# Side-chain swaps in an antibody against UPF0147 protein ENF95_01535

The target is UPF0147 protein ENF95_01535: MDIETIIQALSQIKDDRTVPKNIRASCEECIKDLQNENEELSVRINACISTLDEVSNDPNIPSYTRTQIWNIVSMLEALQHSS

The starting antibody Fv, with heavy (H:) and light (L:) chains each numbered sequentially: VH: QVQLVQSGAEVKKPGSSVKVSCKASGGTSGSNDVSWVRQAPGQGLEWMGWINTLRGITNYAQKFQGRVIITADESSNTAYMELNSLKSEDTAVYYCAKGKLELIDVATVRVILILDIWGQGTMVTVSS VL: DIVLTQTPLSLPVSLGDQASISCRSSQSLLDSDGDSALHWYLQKPGQSPKLLIYKASNRFSGVPDRFSGSGSGTDFTLKISRVEAEDLGVYFCSQDDLDQSGTFGAGTKLELK

Predicted complex (target, then binder):
Amino acid sequence: MDIETIIQALSQIKDDRTVPKNIRASCEECIKDLQNENEELSVRINACISTLDEVSNDPNIPSYTRTQIWNIVSMLEALQHSS
Amino acid sequence: QVQLVQSGAEVKKPGSSVKVSCKASGGTSGSNDVSWVRQAPGQGLEWMGWINTLRGITNYAQKFQGRVIITADESSNTAYMELNSLKSEDTAVYYCAKGKLELIDVATVRVILILDIWGQGTMVTVSS
Amino acid sequence: DIVLTQTPLSLPVSLGDQASISCRSSQSLLDSDGDSALHWYLQKPGQSPKLLIYKASNRFSGVPDRFSGSGSGTDFTLKISRVEAEDLGVYFCSQDDLDQSGTFGAGTKLELK
Repeated sequence: MDIETIIQALSQIKDDRTVPKNIRASCEECIKDLQNENEELSVRINACISTLDEVSNDPNIPSYTRTQIWNIVSMLEALQHSS
Repeated sequence: QVQLVQSGAEVKKPGSSVKVSCKASGGTSGSNDVSWVRQAPGQGLEWMGWINTLRGITNYAQKFQGRVIITADESSNTAYMELNSLKSEDTAVYYCAKGKLELIDVATVRVILILDIWGQGTMVTVSS
Repeated sequence: DIVLTQTPLSLPVSLGDQASISCRSSQSLLDSDGDSALHWYLQKPGQSPKLLIYKASNRFSGVPDRFSGSGSGTDFTLKISRVEAEDLGVYFCSQDDLDQSGTFGAGTKLELK
């Protein structure tokens, strides 16, 4: 499991036009945070998790998308613990 | 070298409950998800459910919905499986297991848990 | 629910024999990347299961190269090129998805003739 794999997963949601715009924008923000090589990996991961936590609580999030977001958070948490 | 150590064998009466513990030791590497699997004597393996120990999110197999409660205590690195309303058919060895997460379908963001670390098993006998 | 059907249920062998165990899934396990989420475990008597093969053909760390997995979609095979005494036990195929209940095949007991 690496950060590029997680970015690929976020891109699937970002590019899915059936997903509301605000949720797609949050996934794009996470990608930018993860790619910010001026920050430590743990800081980048925590920033992304914080954004995705907000998204998962959105009352308009489709159930399928919420599941995808939680899978991505699980991958980020695993990556953080393995490093 | 993460190791999973389970609580000891139990003998229970029908209608009672059992709570099996699973303590992780030897580090924090890998997934935070803990799965529970049981095996009746001479039978195959049966999934019961899993928990993400950091977020408390659970998923239960339909067969056990309403009878199983899976919990975790992050401070002690311990997960628990409680099975209620025990019947003789619940006599089995109960395993906890952990593993690594693998993204298997990028398009749908499908993730699996590959179980590479298993506890030693806890024998639960339900008899009158 | 995905049903995994293993054949044979019992496989008597002599040491040094080649062994082959089949697992068939009621639904395709193939993903968009061409991988199949089908795993193989060995359970020796009195022990917990141990992972042998993950995603159809990948040997887990420390697993001898006499074990090989193949197949895709619905049909999968585990082969042992030369059976050793330590290989005896029950072999299970499994599928698992973080979002749904996993399932196991009924098992194939590899035992001496």

All structures and outcomes here are computed predictions about the interface, not measurements.

## Glutamate in place of H:Arg55

Is glutamate in place of H:Arg55 an upgrade over the starting design? No, it's a predicted downgrade. This CDR-H2 arginine forms salt bridges with target Asp53 and Glu77 and rests against Val73. The variant cannot be placed reliably, probably because glutamate turns attraction to those acids into repulsion.

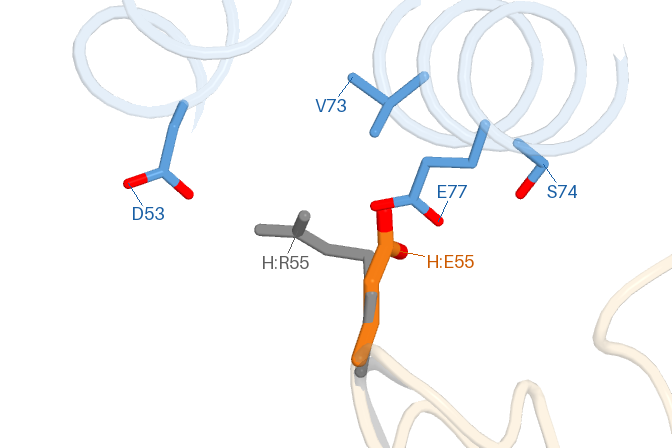
Glutamate (orange) in place of H:Arg55 (gray), with target Asp53, Val73, Ser74 and Glu77 in blue. Only one of the repeated predictions is pictured each time, with dashes for its possible hydrogen bonds; the description keeps to bonds found in a majority of the models.

## Leucine in place of H:Thr28

Is leucine in place of H:Thr28 beneficial, detrimental or neutral? Detrimental, by prediction. The CDR-H1 threonine only grazes target His81, and the variant's position is uncertain. So faint a contact doesn't explain the loss.

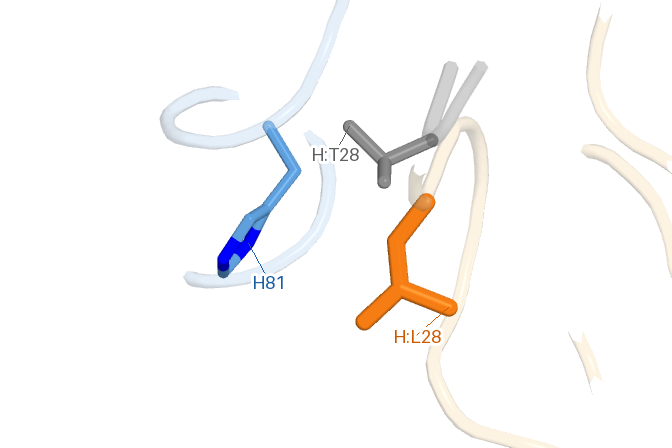
Leucine in place of H:Thr28, with target His81.

## Proline in place of H:Val109, leucine in place of L:Asp99

Do proline at H:109 and leucine at L:99 undermine the running best? Yes, they are predicted to. In CDR-H3, H:Val109 nestles against target Ala9, Gln68 and Ile72, and its backbone hydrogen-bonds to Asn71. In CDR-L3, L:Asp99 meets target Thr67. No dependable arrangement emerges for the variant. Proline may disturb the backbone bond, but either swap could be responsible.

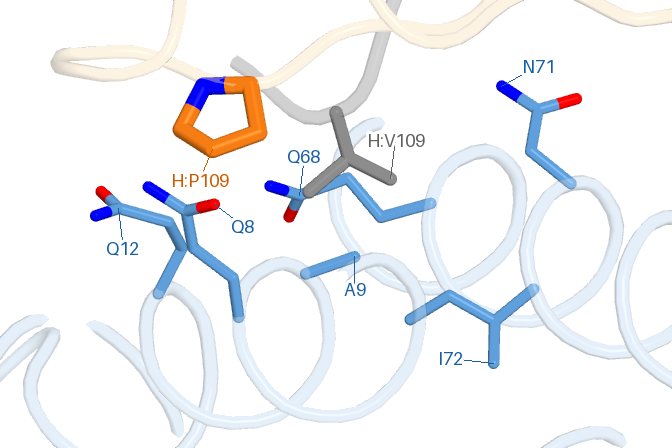
Proline in place of H:Val109, with target Ala9, Gln68, Asn71 and Ile72.

## Alanine in place of H:Val109

Which way does alanine in place of H:Val109 shift affinity? Downward; predicted affinity drops, and the binding geometry becomes unclear. Alanine can still make a backbone hydrogen bond, so the likelier cost is lost packing against target Ala9, Gln68 and Ile72.

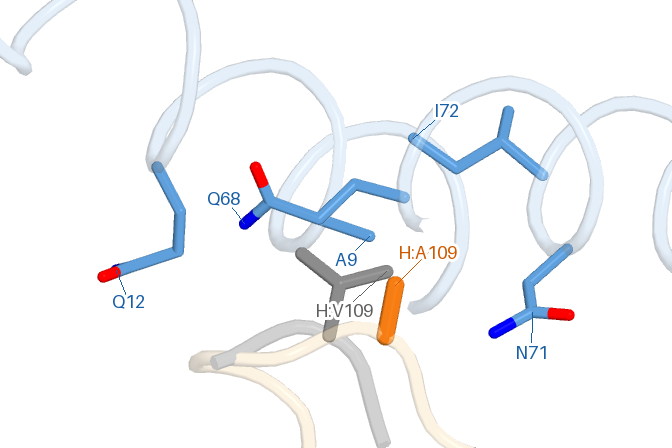
Alanine in place of H:Val109, with target Ala9, Gln68, Asn71 and Ile72.

## Threonine in place of H:Ile57, arginine in place of H:Leu103

Does a variant with threonine at H:57 and arginine at H:103 hold on more tightly? Seemingly not; its modelled grip loosens. H:Ile57 in CDR-H2 lies against target Trp70, and H:Leu103 in CDR-H3 against target Thr5 and Met75. Both swaps make hydrophobic positions more polar, so either may explain why the complex is no longer well defined.

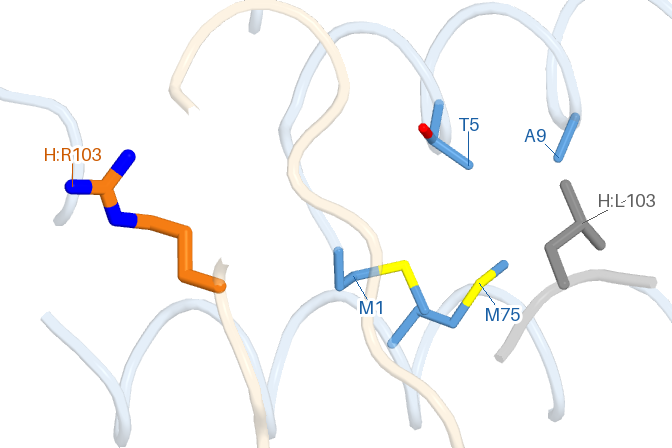
Arginine in place of H:Leu103, overlaid on the earlier pose, with target Thr5 and Met75.

## Lysine in place of H:Ala107

Is lysine in place of H:Ala107 an upgrade? Yes, it's a predicted upgrade, and this step replaces the starting design as the running best. Before and after, this CDR-H3 residue merely brushes target Gln12 and Gln68, so the contacts leave the gain unexplained.

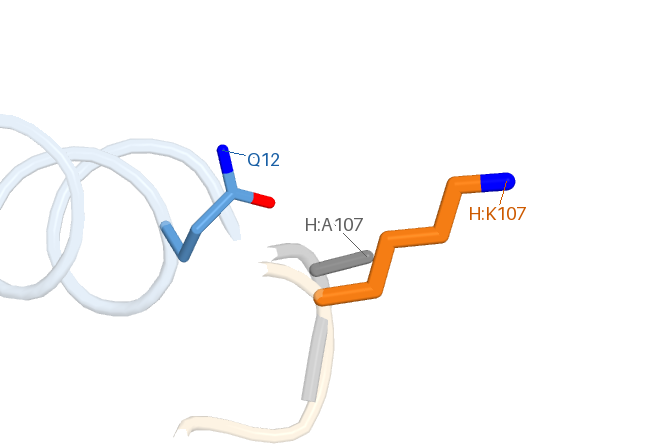
Lysine in place of H:Ala107, with target Gln12.

## Aspartate in place of H:Asn52

Would you call aspartate in place of H:Asn52 beneficial, detrimental or neutral? Strongly detrimental, as computed. The CDR-H2 asparagine hydrogen-bonds to target Glu77. Aspartate has a similar shape but trades a hydrogen-bond donor for a negative charge beside that acid, plausibly why no convincing fit appears.

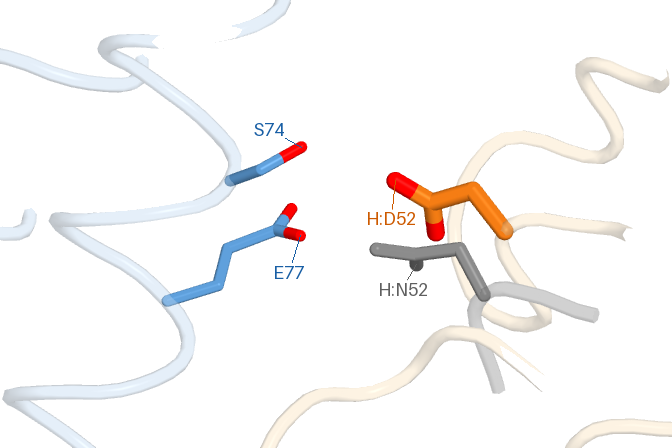
Aspartate in place of H:Asn52, with target Ser74 and Glu77.

## Methionine in place of H:Leu103, glutamate in place of H:Val111

Do methionine at H:103 and glutamate at H:111 undermine what the running best does well? Yes, severely, in the prediction. Both original CDR-H3 residues press on target Met75, with the leucine also meeting Thr5 and the valine Asn71. The new contacts are uncertain. Burying a charge beside Met75 could be costly, though this step isolates neither swap.

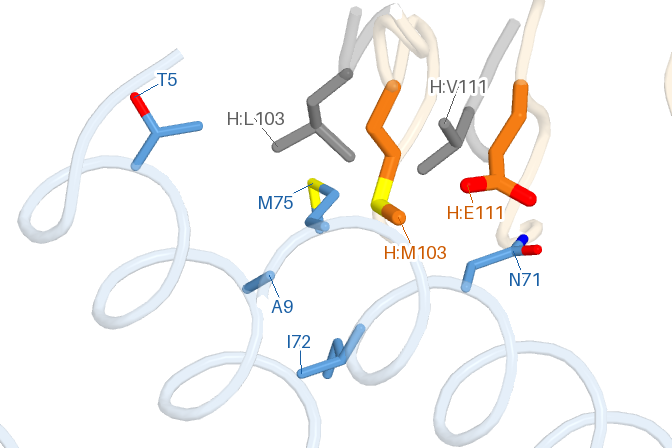
Methionine at H:103 and glutamate at H:111, overlaid on the earlier pose, with target Thr5, Asn71 and Met75.

## Methionine in place of H:Thr108

Where does methionine in place of H:Thr108 send affinity? Downward; it is expected to fall. This CDR-H3 threonine hydrogen-bonds to target Gln68 through its backbone, and the variant has no trustworthy placement. Methionine has the same backbone atoms, so perhaps threonine's branched side chain helps shape the loop.

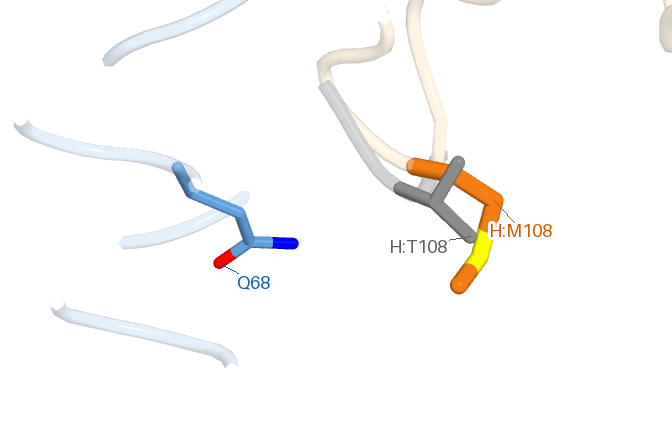
Methionine in place of H:Thr108, with target Gln68.

## Isoleucine in place of H:Val109

Does isoleucine in place of H:Val109 tighten the hold? Seemingly not; the predicted grip stays similar, and valine remains. Isoleucine keeps valine's packing and the backbone bond to target Asn71, while also reaching target Gln12 and Ile13. There appears to be room for an extra carbon, but touching more need not help.

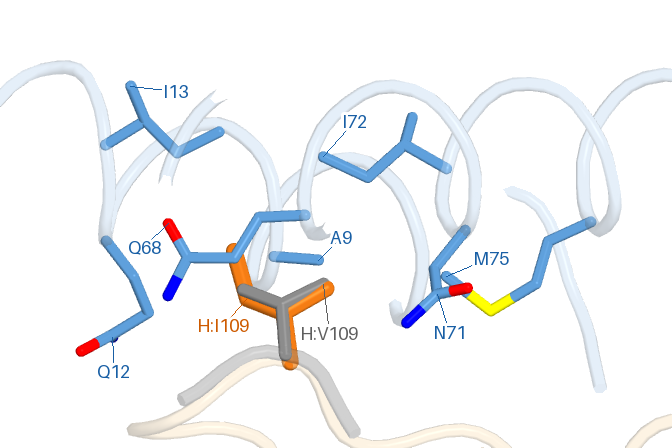
Isoleucine in place of H:Val109, with target Ala9, Gln12, Ile13, Gln68, Asn71 and Ile72.

## Asparagine in place of L:Leu98

Is asparagine in place of L:Leu98 an upgrade? No, it's a large predicted downgrade, leaving the antibody's position in doubt. This CDR-L3 leucine only skims target Asn71 and Ser74, too little to explain the drop. It might support neighbouring antibody loops.

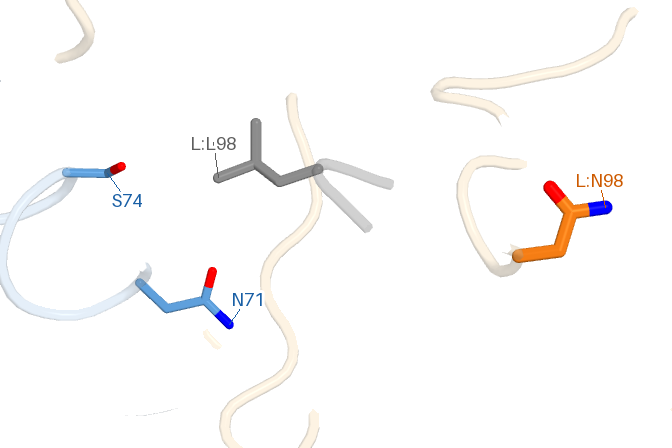
Asparagine in place of L:Leu98, overlaid on the earlier pose, with target Asn71 and Ser74.

## Glutamine in place of H:Val106

Which fits glutamine in place of H:Val106: beneficial, detrimental or neutral? Detrimental, by a wide computed margin. The CDR-H3 valine leans on target Gln12, whereas the variant yields no reliable complex. A longer, flexible, polar side chain may be a poor substitute for that compact packing.

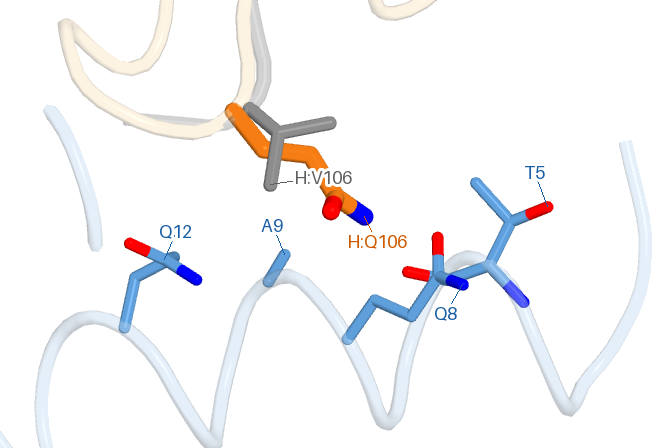
Glutamine in place of H:Val106, overlaid on the earlier pose, with target Gln8 and Gln12.

## Valine in place of H:Leu101, tyrosine in place of L:Asp31

Do valine at H:101 and tyrosine at L:31 undermine the running best? No, they are predicted to build on it, and both carry forward. In CDR-H3, the leucine rests on target Ser74, while valine meets Met1 and Met75 as well. Position L:31, in CDR-L1, has no consistent target contact either way.

Elsewhere, H:Asp33 gains a hydrogen bond to target Ser74 and H:Val109 reaches target Gln12, while H:Leu54 and H:Arg55 lose their packing against target Glu77. The smaller valine may let the interface resettle, but the gain belongs to the pair.

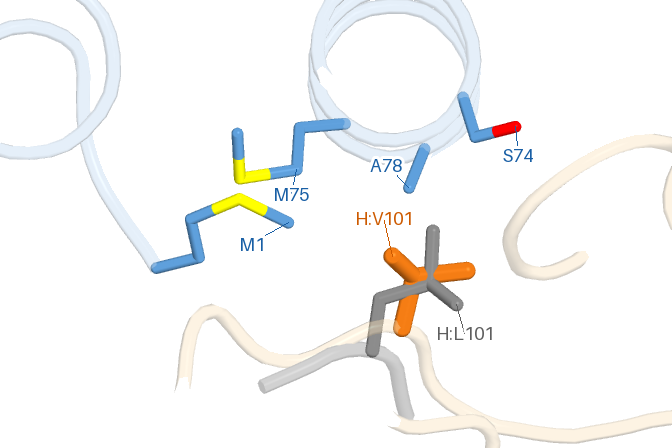
Valine in place of H:Leu101, with target Met1, Ser74, Met75 and Ala78.

## Lysine in place of H:Leu54, leucine in place of H:Val109

In which direction do lysine at H:54 and leucine at H:109 move affinity? Sharply downward, as modelled. H:Leu54 in CDR-H2 hardly reaches target Glu77, whereas H:Val109 sits among target Ala9, Gln12, Gln68 and Ile72. The variant's contacts are unresolved. Leucine branches farther from the backbone than valine or isoleucine and may fit poorly, but the lysine could also be at fault.

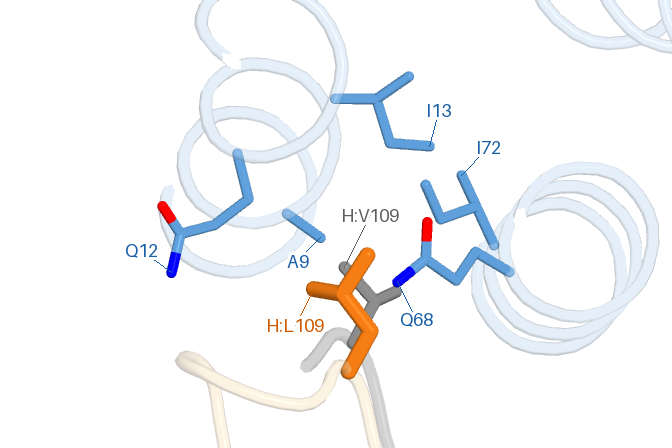
Leucine in place of H:Val109, with target Ala9, Gln12, Ile13, Gln68 and Ile72.

## Threonine in place of H:Val101, histidine in place of H:Leu103

Does the antibody hold tighter with threonine at H:101 and histidine at H:103? Seemingly not; its predicted grip loosens greatly, with no clear bound arrangement. Together, the valine and leucine cover target Met1, Thr5, Ser74 and Met75. Polar groups probably suit this methionine-rich patch poorly, though the two effects cannot be separated.

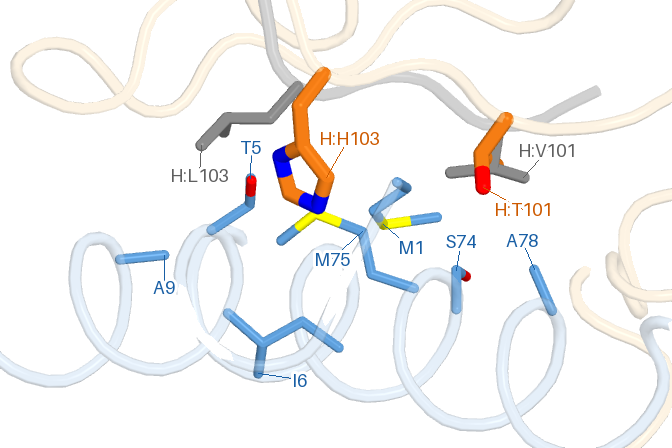
Threonine at H:101 and histidine at H:103, overlaid on the earlier pose, with target Met1, Thr5, Ser74 and Met75.

## Valine in place of H:Leu54

Is valine in place of H:Leu54 an upgrade? Yes, it's a computed upgrade and joins the running best. Valine gives up leucine's glancing contact with target Glu77, while H:Asn32 in CDR-H1 gains a backbone hydrogen bond with that same residue. Trimming the side chain may let the neighbouring loop approach.

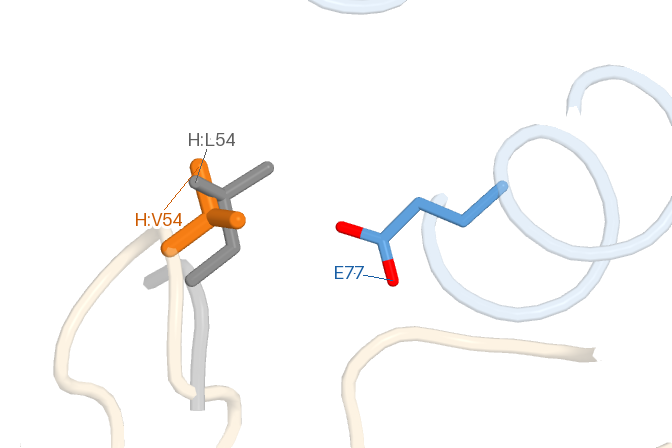
Valine in place of H:Leu54, with target Glu77.

## Tryptophan in place of H:Ile57, leucine in place of H:Ile114

Are tryptophan at H:57 and leucine at H:114 together beneficial, detrimental or neutral? Beneficial, by prediction, and both are kept. Where H:Ile57 meets only target Trp70, the broad tryptophan ring also covers Asp53 and Val73. Position H:114, in CDR-H3, makes no lasting target contact before or after.

H:Trp50 now lies against target Trp70 too, while packing is lost between H:Arg55 and target Val73, and between H:Val106 and target Gln12. The added aromatic surface is a plausible contributor, but neither swap is tested alone.

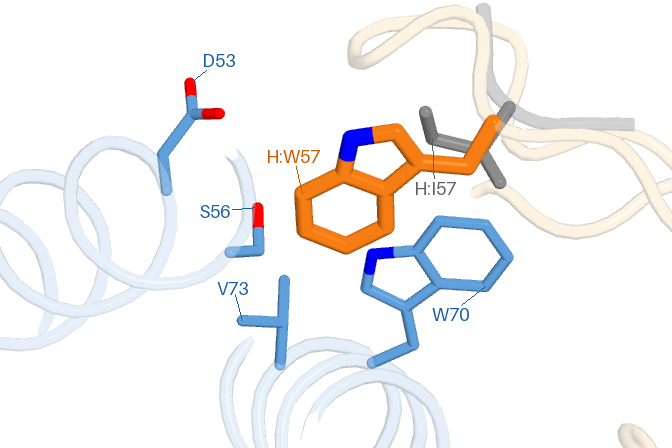
Tryptophan in place of H:Ile57, with target Asp53, Ser56, Trp70 and Val73.

## The resulting design and what the target wants

The overall best carries H:Val54, H:Trp57, H:Val101, H:Lys107, H:Leu114 and L:Tyr31. It is predicted to bind far better than the start, with a confidently modelled interface.

Its sequence: VH: QVQLVQSGAEVKKPGSSVKVSCKASGGTSGSNDVSWVRQAPGQGLEWMGWINTVRGWTNYAQKFQGRVIITADESSNTAYMELNSLKSEDTAVYYCAKGKVELIDVKTVRVILLLDIWGQGTMVTVSS VL: DIVLTQTPLSLPVSLGDQASISCRSSQSLLYSDGDSALHWYLQKPGQSPKLLIYKASNRFSGVPDRFSGSGSGTDFTLKISRVEAEDLGVYFCSQDDLDQSGTFGAGTKLELK

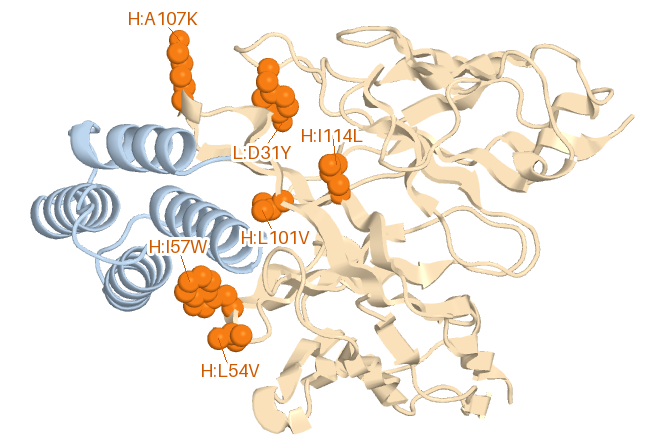
The whole final complex, with the target pale blue, the antibody pale orange and side chains changed from the start as orange spheres.

What, then, does this mostly helical site want? Around target Met75 and Ile72, the predictions favor nonpolar CDR-H3 side chains: valine at H:101 and H:111, leucine at H:103, and valine or isoleucine at H:109. They also favor keeping H:Val106 and H:Thr108, along with the loop's backbone hydrogen bonds to target Gln68 and Asn71.

At target Asp53 and Glu77, they favor a positive charge at H:55 and a hydrogen-bond donor at H:52, with a compact valine at H:54. Target Trp70 is met in the best design by aromatic rings at H:50 and H:57.

The predictions argue against acids at H:52 or H:55, against shrinking H:109 and, on the evidence of paired swaps, against polar or charged groups facing target Met75. They also caution against treating light contacts as expendable, since the swaps at H:Thr28 and L:Leu98 both cost predicted binding.